Scientist: The target is a cold-shock protein from Hyphomicrobiales, possibly a single domain of it: MSAHRFAVGLSVRLRDRSHISPNAAETYRITAIMPVRDSQPQYRIRNDELGQDRVSKEENLEPIEWGMPRH

The starting binder is a nanobody, numbered sequentially along its chain: QVQLQESGGGLVQAGGSLRLSCAASGRTSSIDAMGWFRKAPGKEREFVAAIRLESGSTYYADSVKGRFAFSRDNAKNTVYLQMNSLKPEDTAVYYCVAKTDSGKFTLLIEDFKYWGQGTQVTVSS

Backbone model:
Amino acid sequence: MSAHRFAVGLSVRLRDRSHISPNAAETYRITAIMPVRDSQPQYRIRNDELGQDRVSKEENLEPIEWGMPRH
Amino acid sequence: QVQLQESGGGLVQAGGSLRLSCAASGRTSSIDAMGWFRKAPGKEREFVAAIRLESGSTYYADSVKGRFAFSRDNAKNTVYLQMNSLKPEDTAVYYCVAKTDSGKFTLLIEDFKYWGQGTQVTVSS
């Protein structure tokens, strides 16, 4: 029933548009799906190395490319 | 149409191991990747792991990295998930999933069109 495109357990990156800071390749793992707000799916996400836990709208998340070769 | 059949679930003590199997049948040539989700009572469905069949590339959820590992039959229609160092929090119904040719290199829930019926894994403390 949910419009959520990401699942708990997956890693994502924040789409860093506004001020920022290092557009580090920092990744977060999805720890919970959250109710839709303002017509946007939401997620609780966490970066364990930094101890950061936050809620993000789906529009602010990018999927991690998987299985792509890298140099 | 693709059908997925899981096996290998069961009851095991914490610290133990199980190997899950998933056999695909039907239009298997369309399968790009296979993987596992799990669902425990009172929790949201959780991604566990996936493997690209052509390349063998794997992706694991952080909660299982280092403990779970894929392998597969030479036929590529059967994948296995070796689950080691099992913890009570790994208790769940494990669903085999398959994603068809989409050309995408990302993991989205909508890409997993086929789901098995599930196999119960119970880890006692």

Colleague: Every structure and binding effect we discuss is a computed prediction, not a measurement.

Scientist: The first trial combines Y59S, L108I and I109G in the binder. Y59, in CDR2, hydrogen-bonds to the target's S11 and rests against its W66. In CDR3, L108 touches the target's R5 and F6, while I109 touches R5 and A7 and shares a backbone hydrogen bond with R5. What happens?

Colleague: Computed binding goes down sharply, and the variant has no reliable placement on the target. Losing both an aromatic ring and the side chain at 109 probably strips away packing, though the three effects can't be separated. The starting design remains the running best.

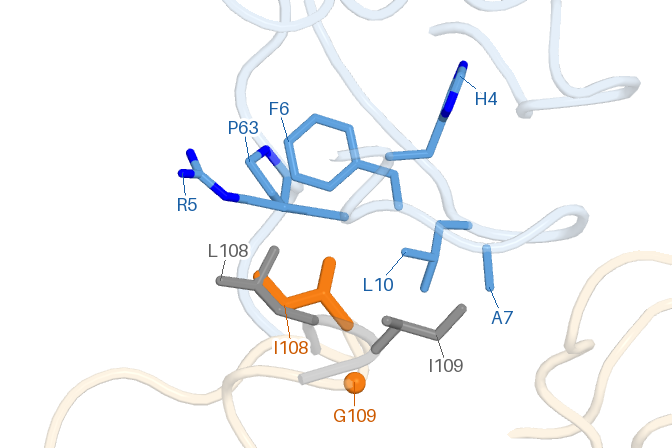
The binder's L108I and I109G near target R5, F6 and A7, with old side chains gray, new ones orange and target residues blue. Here and below, any dashes link polar atoms that lie close in one sampled model; the description keeps to bonds found in a majority of the models.

Scientist: What about A50W, T58M and L108E? In CDR2, A50 lies against the target's W66 and T58 just grazes it. L108 meets the target's R5 and F6.

Colleague: That set is predicted to be highly damaging, leaving the binding geometry uncertain. Tryptophan may overfill alanine's space, and a charged glutamate may be a poor neighbour for the target's F6 ring.

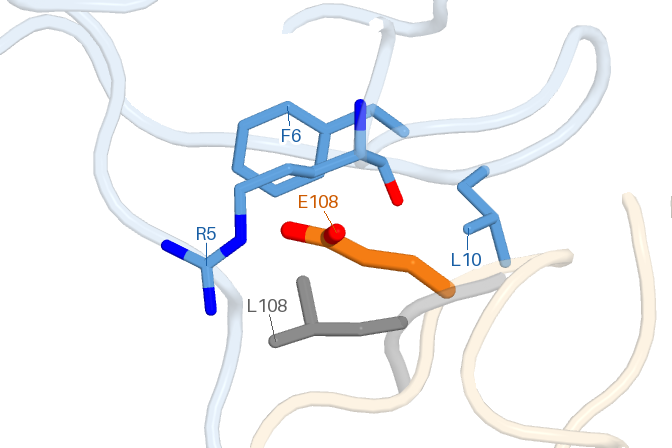
L108E near target R5, F6 and L10, with the variant laid onto the earlier design's pose.

Scientist: Next come Y59I, L107Q and I109R. Y59 contacts the target's S11 and W66, L107 in CDR3 contacts its L10 and W66, and I109 sits along its R5 and A7.

Colleague: This variant is predicted to bind far more weakly, and no convincing complex emerges. Glutamine brings a polar group to a greasy patch, arginine puts positive charge near the target's R5, and isoleucine lacks tyrosine's hydroxyl. Any of those could contribute.

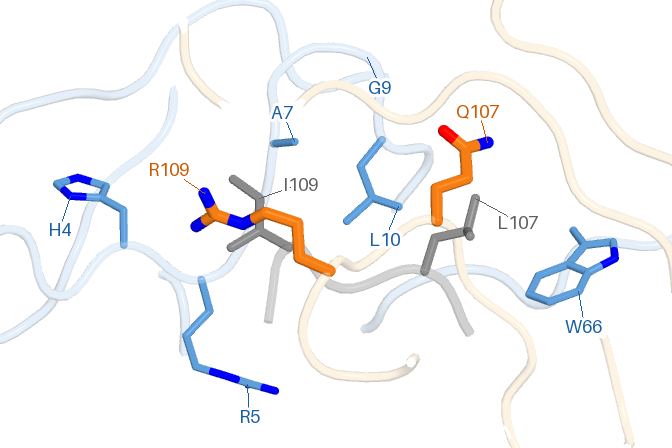
I109R and L107Q near target R5, A7, L10 and W66.

Scientist: How do R52F and T58I fare? The binder's R52, in CDR2, leans on the target's W66, which T58 only brushes.

Colleague: They are predicted to diminish binding greatly, with no dependable arrangement of the two proteins. Arginine can lay its flat, charged end against a tryptophan, and a rigid phenyl ring may not reproduce that fit. T58I could also be responsible.

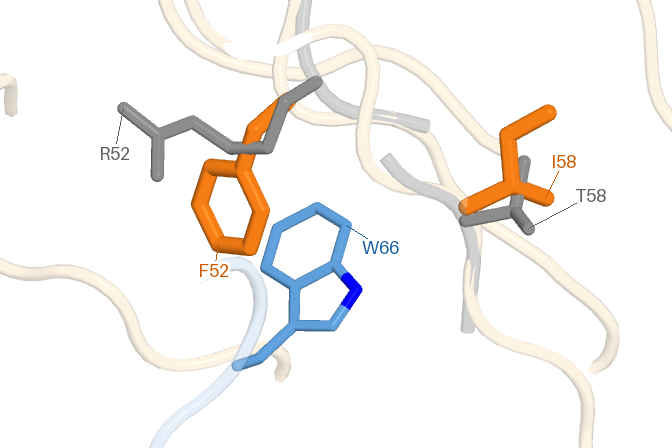
R52F and T58I near target W66, with the variant laid onto the earlier design's pose.

Scientist: Take L107G alone. The leucine touches the target's L10 and W66.

Colleague: It is predicted to be deleterious, and the binder's position becomes unclear. Glycine leaves nothing to cover those hydrophobic residues and may loosen CDR3, so the leucine side chain seems to matter in its own right.

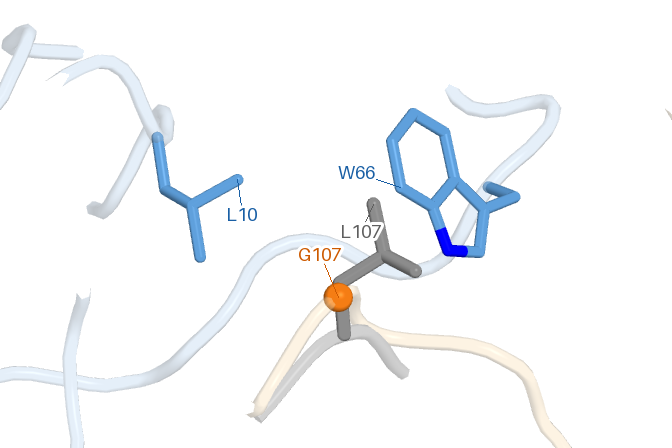
L107G beside target L10 and W66.

Scientist: And R52I alone, where the arginine rests on the target's W66?

Colleague: Computed binding goes down, and the model can't settle on a complex. Isoleucine is shorter and uncharged, which suggests that this position needs arginine's reach or charge more than simple hydrophobicity. The starting design is still the running best.

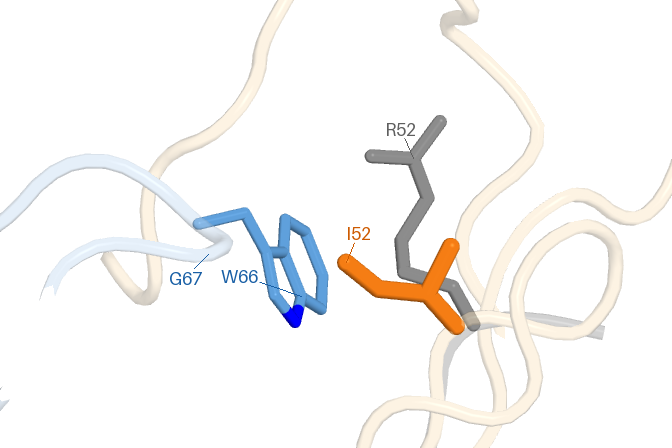
R52I beside target W66 and G67.

Scientist: What does A50V do? The alanine's methyl group sits against the target's W66.

Colleague: That replacement is predicted to be beneficial, and it joins the running best. V50 contacts the same tryptophan, and its two extra methyl groups probably fill the space beside the ring more snugly.

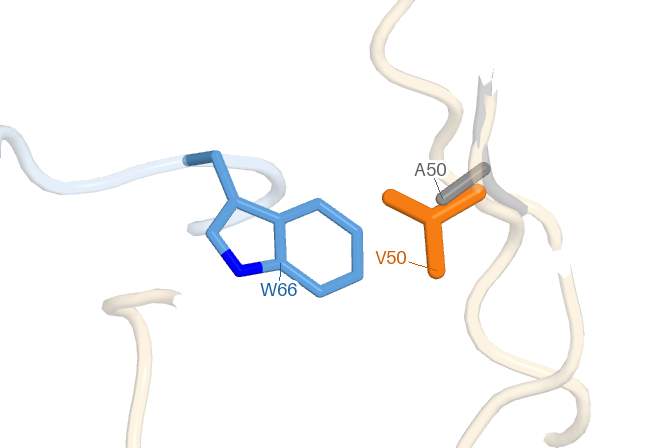
A50V beside target W66.

Scientist: With V50 in place, the next trial is R52I. The arginine still lies against the target's W66.

Colleague: Here it is predicted to be severely damaging, without a trustworthy bound structure. Isoleucine falls short with either alanine or valine at 50, so the extra packing there apparently can't substitute for the arginine. R52 stays.

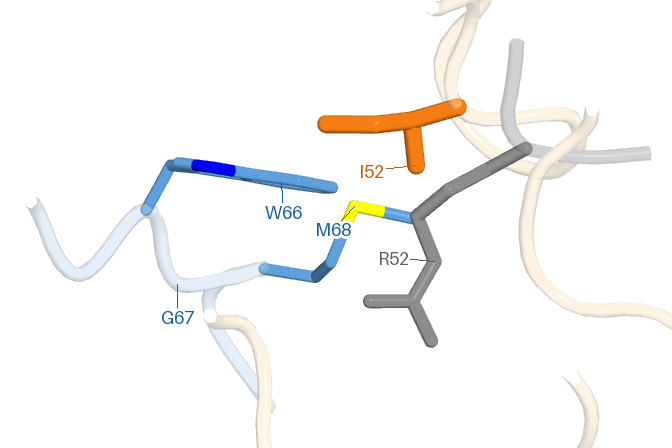
R52I near target W66, G67 and M68.

Scientist: Now K99L and I109N, both in CDR3. K99 has no lasting contact with the target. In the running best, I109 touches the target's R5, F6 and A7 and makes the backbone hydrogen bond to R5.

Colleague: The pair is predicted to boost binding, and both are carried forward. N109 keeps the R5 backbone bond and the packing on R5 and A7, gives up F6, and adds a hydrogen bond to the backbone of the target's H4. L99 still makes no steady contact. Elsewhere, the binder's Y59 picks up the target's L10 but loses its bond to the S11 side chain, and the binder's D62 loses a salt bridge to the target's R29. A small amide plausibly suits the exposed backbone near the target's N-terminus, although L99 might help indirectly by shaping the loop.

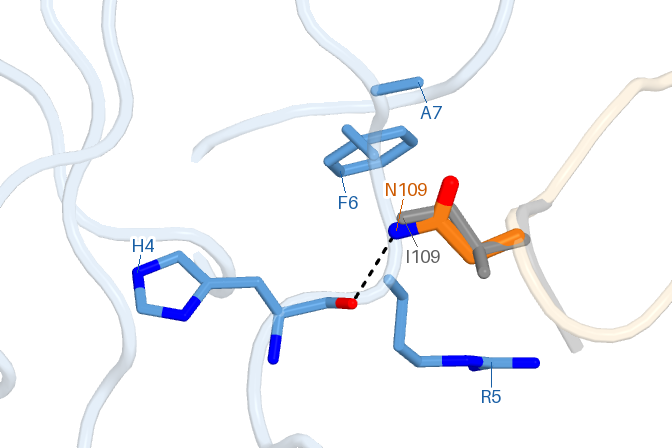
I109N beside target H4, R5, F6 and A7.

Scientist: What about A33I, F105Y and T106K? The binder's A33, in CDR1, touches the target's W66. In CDR3, F105 makes a backbone hydrogen bond with W66 and lies against the target's E65, M68 and P69, while T106 meets its P63 and E65.

Colleague: This variant is predicted to bind more tightly and becomes the running best. The binder's I33 packs against W66. Y105 keeps the backbone bond and now lies against G67, M68 and P69. K106 forms salt bridges with the target's E62 and E65, and N109 picks up F6. Pairing a lysine with those acidic residues and adding bulk beside the tryptophan both seem sensible, but no one replacement can take the credit.

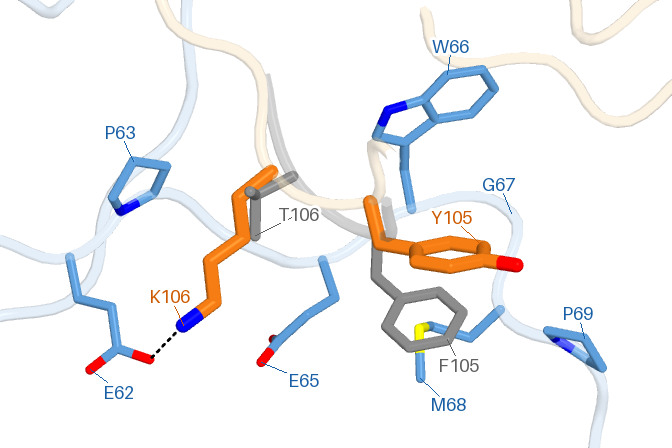
F105Y and T106K among target E62, E65, W66, M68 and P69.

Scientist: Consider Y59S by itself. The tyrosine now touches the target's L10, I64 and W66 and hydrogen-bonds to the backbone of its S11.

Colleague: Computed binding goes down steeply, and no clear docking remains. Serine keeps a hydroxyl but is probably too short to reach S11, and it has no ring to cover the hydrophobic patch.

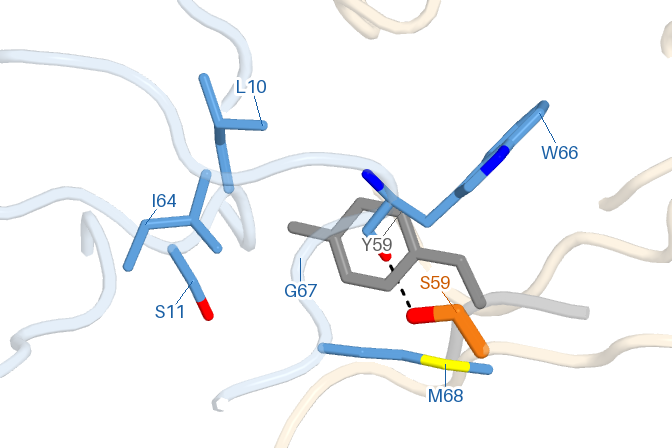
Y59S near target L10, S11, I64 and W66.

Scientist: Then Y59L, Y105S and L107Y together? Y59 has those same contacts, Y105 runs along the target's W66 to P69, and L107 meets its L10 and W66.

Colleague: The combination is predicted to be strongly deleterious, with the complex poorly defined. Leucine can't make Y59's side-chain hydrogen bond, serine offers little packing at 105, and tyrosine may crowd position 107. Their separate costs are unknown.

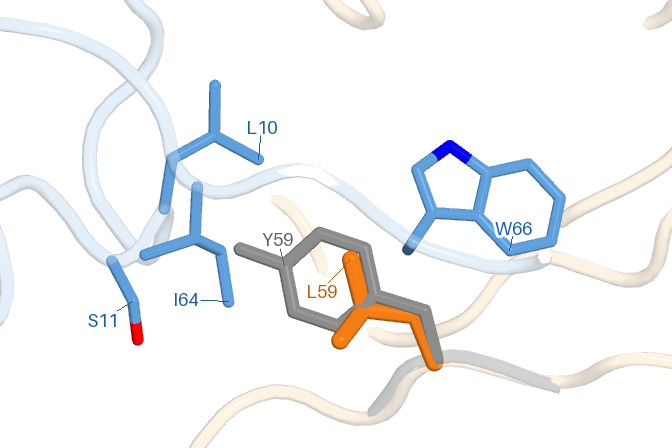
Y59L near target L10, S11, I64 and W66, with the variant laid onto the earlier design's pose.

Scientist: How about I33L in the binder? That isoleucine rests against the target's W66.

Colleague: It is predicted to diminish binding substantially. L33 still touches W66, but the binder's Y59 loses the target's I64 and N109 loses F6, while the binder's D62 gains contact with the target's R29. Leucine's different branching may nudge the whole binder, though these modest shifts don't fully explain so large a drop.

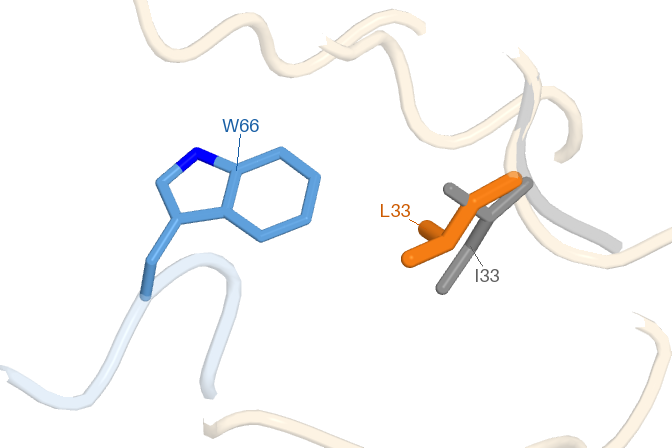
The binder's I33L beside target W66.

Scientist: And V50A, which returns to the starting residue? The valine packs against the target's W66.

Colleague: The reversion is predicted to be very damaging, and the binding mode is no longer well determined. It probably reopens a gap beside the ring. That agrees with the earlier gain from A50V, so valine stays.

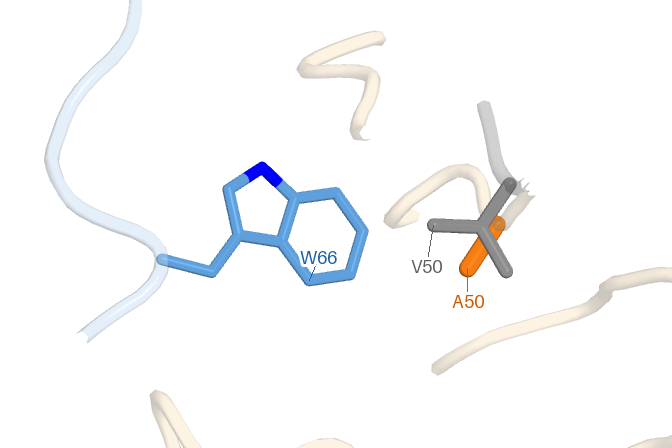
V50A beside target W66.

Scientist: Next are I51Y, L107F and L108Q. I51, in CDR2, has only a glancing contact with the target's W66. L107 touches the target's L10 and W66, and L108 its R5 and F6.

Colleague: The variant is predicted to bind much more weakly and finds no credible fit. Position 51 usually points into a nanobody's core, where tyrosine could be disruptive. Phenylalanine may be too bulky at 107, or glutamine too polar for the target's F6.

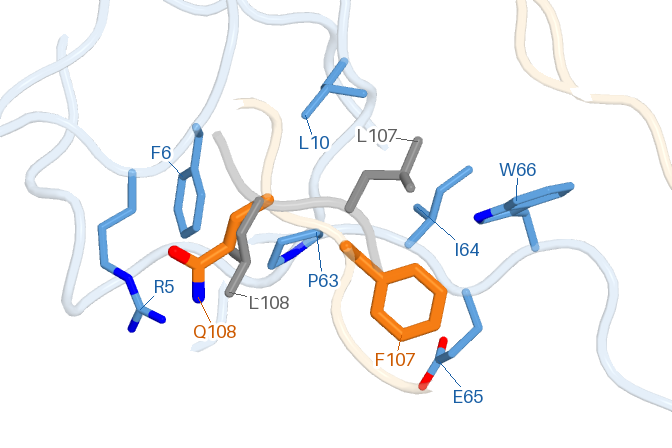
L107F and L108Q near target R5, F6, L10 and W66, with the variant laid onto the earlier design's pose.

Scientist: What does N109W do? In the running best, the asparagine hydrogen-bonds to the backbone of the target's H4 and A7, pairs backbone to backbone with R5, and touches R5, F6 and A7.

Colleague: Computed binding goes down a long way, leaving the pose in doubt. Tryptophan lacks the amide and may be too large to let the two backbones meet. Isoleucine and asparagine both fit here, which suggests a place for a medium-sized side chain.

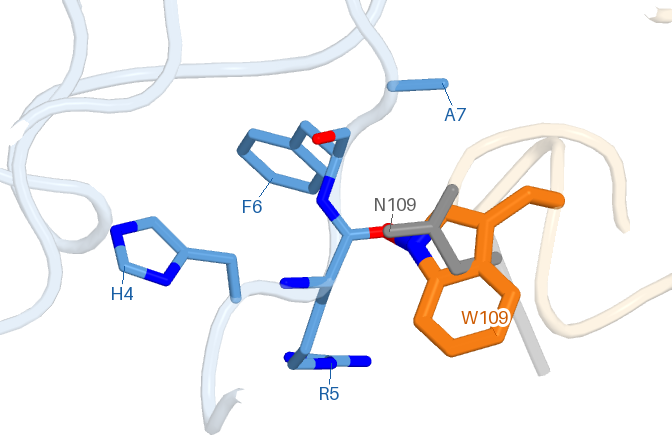
N109W beside target H4, R5, F6 and A7.

Scientist: Take K104Q with E110D, both in CDR3. K104 hardly reaches the target's W66, and E110 forms a salt bridge with its R5.

Colleague: Together they are predicted to be markedly deleterious, and the model can't place the binder with confidence. Aspartate keeps the charge but is one carbon shorter, so it may not reach R5. An effect of K104Q can't be excluded.

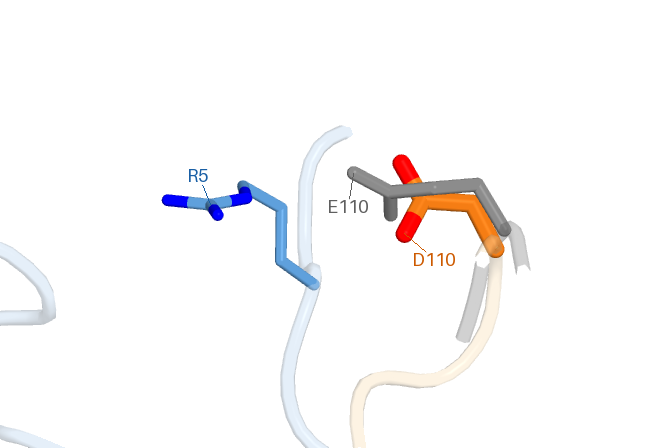
E110D beside target R5.

Scientist: What about V50I, R52S and S57L in CDR2? V50 and R52 both lie against the target's W66, while S57 skims its W66 and G67.

Colleague: They are predicted to diminish binding severely, with no well-defined complex. Losing arginine is a reasonable suspect, given the R52I trials, but the larger residues at 50 and 57 might also crowd the tryptophan.

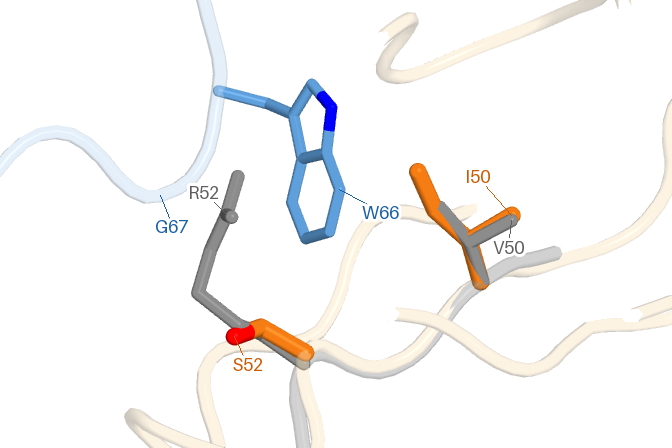
V50I and R52S near target W66 and G67, with the variant laid onto the earlier design's pose.

Scientist: And K106N with E110Q? K106 makes salt bridges to the target's E62 and E65, and E110 makes one to its R5.

Colleague: This pair is predicted to be highly damaging, and the bound arrangement is unresolved. Neutral amides can hydrogen-bond but can't form salt bridges, so lost charge pairing is the likely cause, at either position or both. The running best is unchanged.

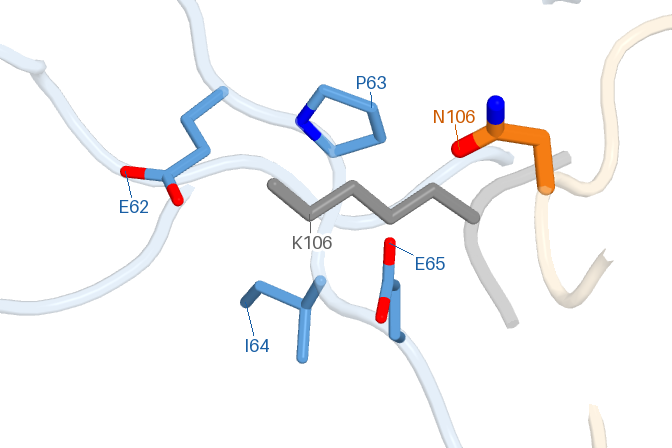
K106N near target E62, P63, I64 and E65.

Scientist: Which design is best overall?

Colleague: The one carrying A33I, A50V, K99L, F105Y, T106K and I109N. It is predicted to bind far more tightly than the start, with a confidently modelled interface. Its sequence is: QVQLQESGGGLVQAGGSLRLSCAASGRTSSIDIMGWFRKAPGKEREFVAVIRLESGSTYYADSVKGRFAFSRDNAKNTVYLQMNSLKPEDTAVYYCVALTDSGKYKLLNEDFKYWGQGTQVTVSS

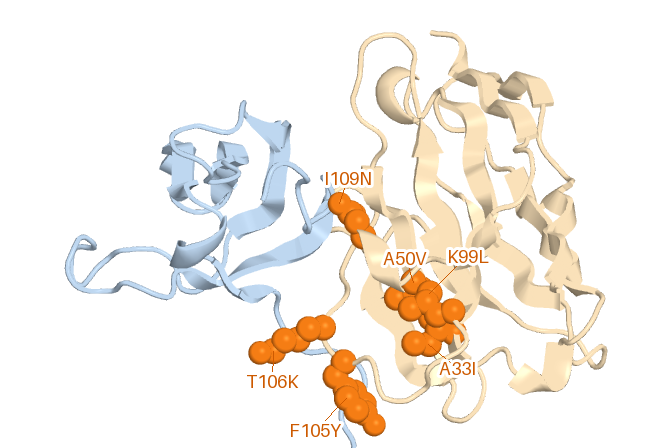
The whole final complex, with the target pale blue, the binder pale orange and side chains that differ from the start as orange spheres.

Scientist: So what does this target want from a binder?

Colleague: The predictions favor a close fit around the target's W66, using the binder's I33, V50, R52, Y59 and L107. Shape seems to matter as much as hydrophobicity: valine beats alanine at 50, isoleucine beats leucine at 33, and arginine beats isoleucine at 52. Y59 and L107 also cover the target's L10, with Y59 bonding to the S11 backbone, while an aromatic residue at 105 lies along the target's M68 and P69.

Near the target's N-terminus, they favor leucine at 108 against R5 and F6, and a compact residue such as asparagine at 109 that can bond to the backbone. The binder's framework F47 makes a backbone bond to the target's V8, though no trial varies it. The favored design also matches charges, with K106 facing the target's E62 and E65 and E110 facing its R5, although that evidence comes from combined replacements.

The predictions argue against shrinking Y59 or L107, replacing R52, putting a bulky ring at 109, or neutralizing the charges at 106 and 110 together.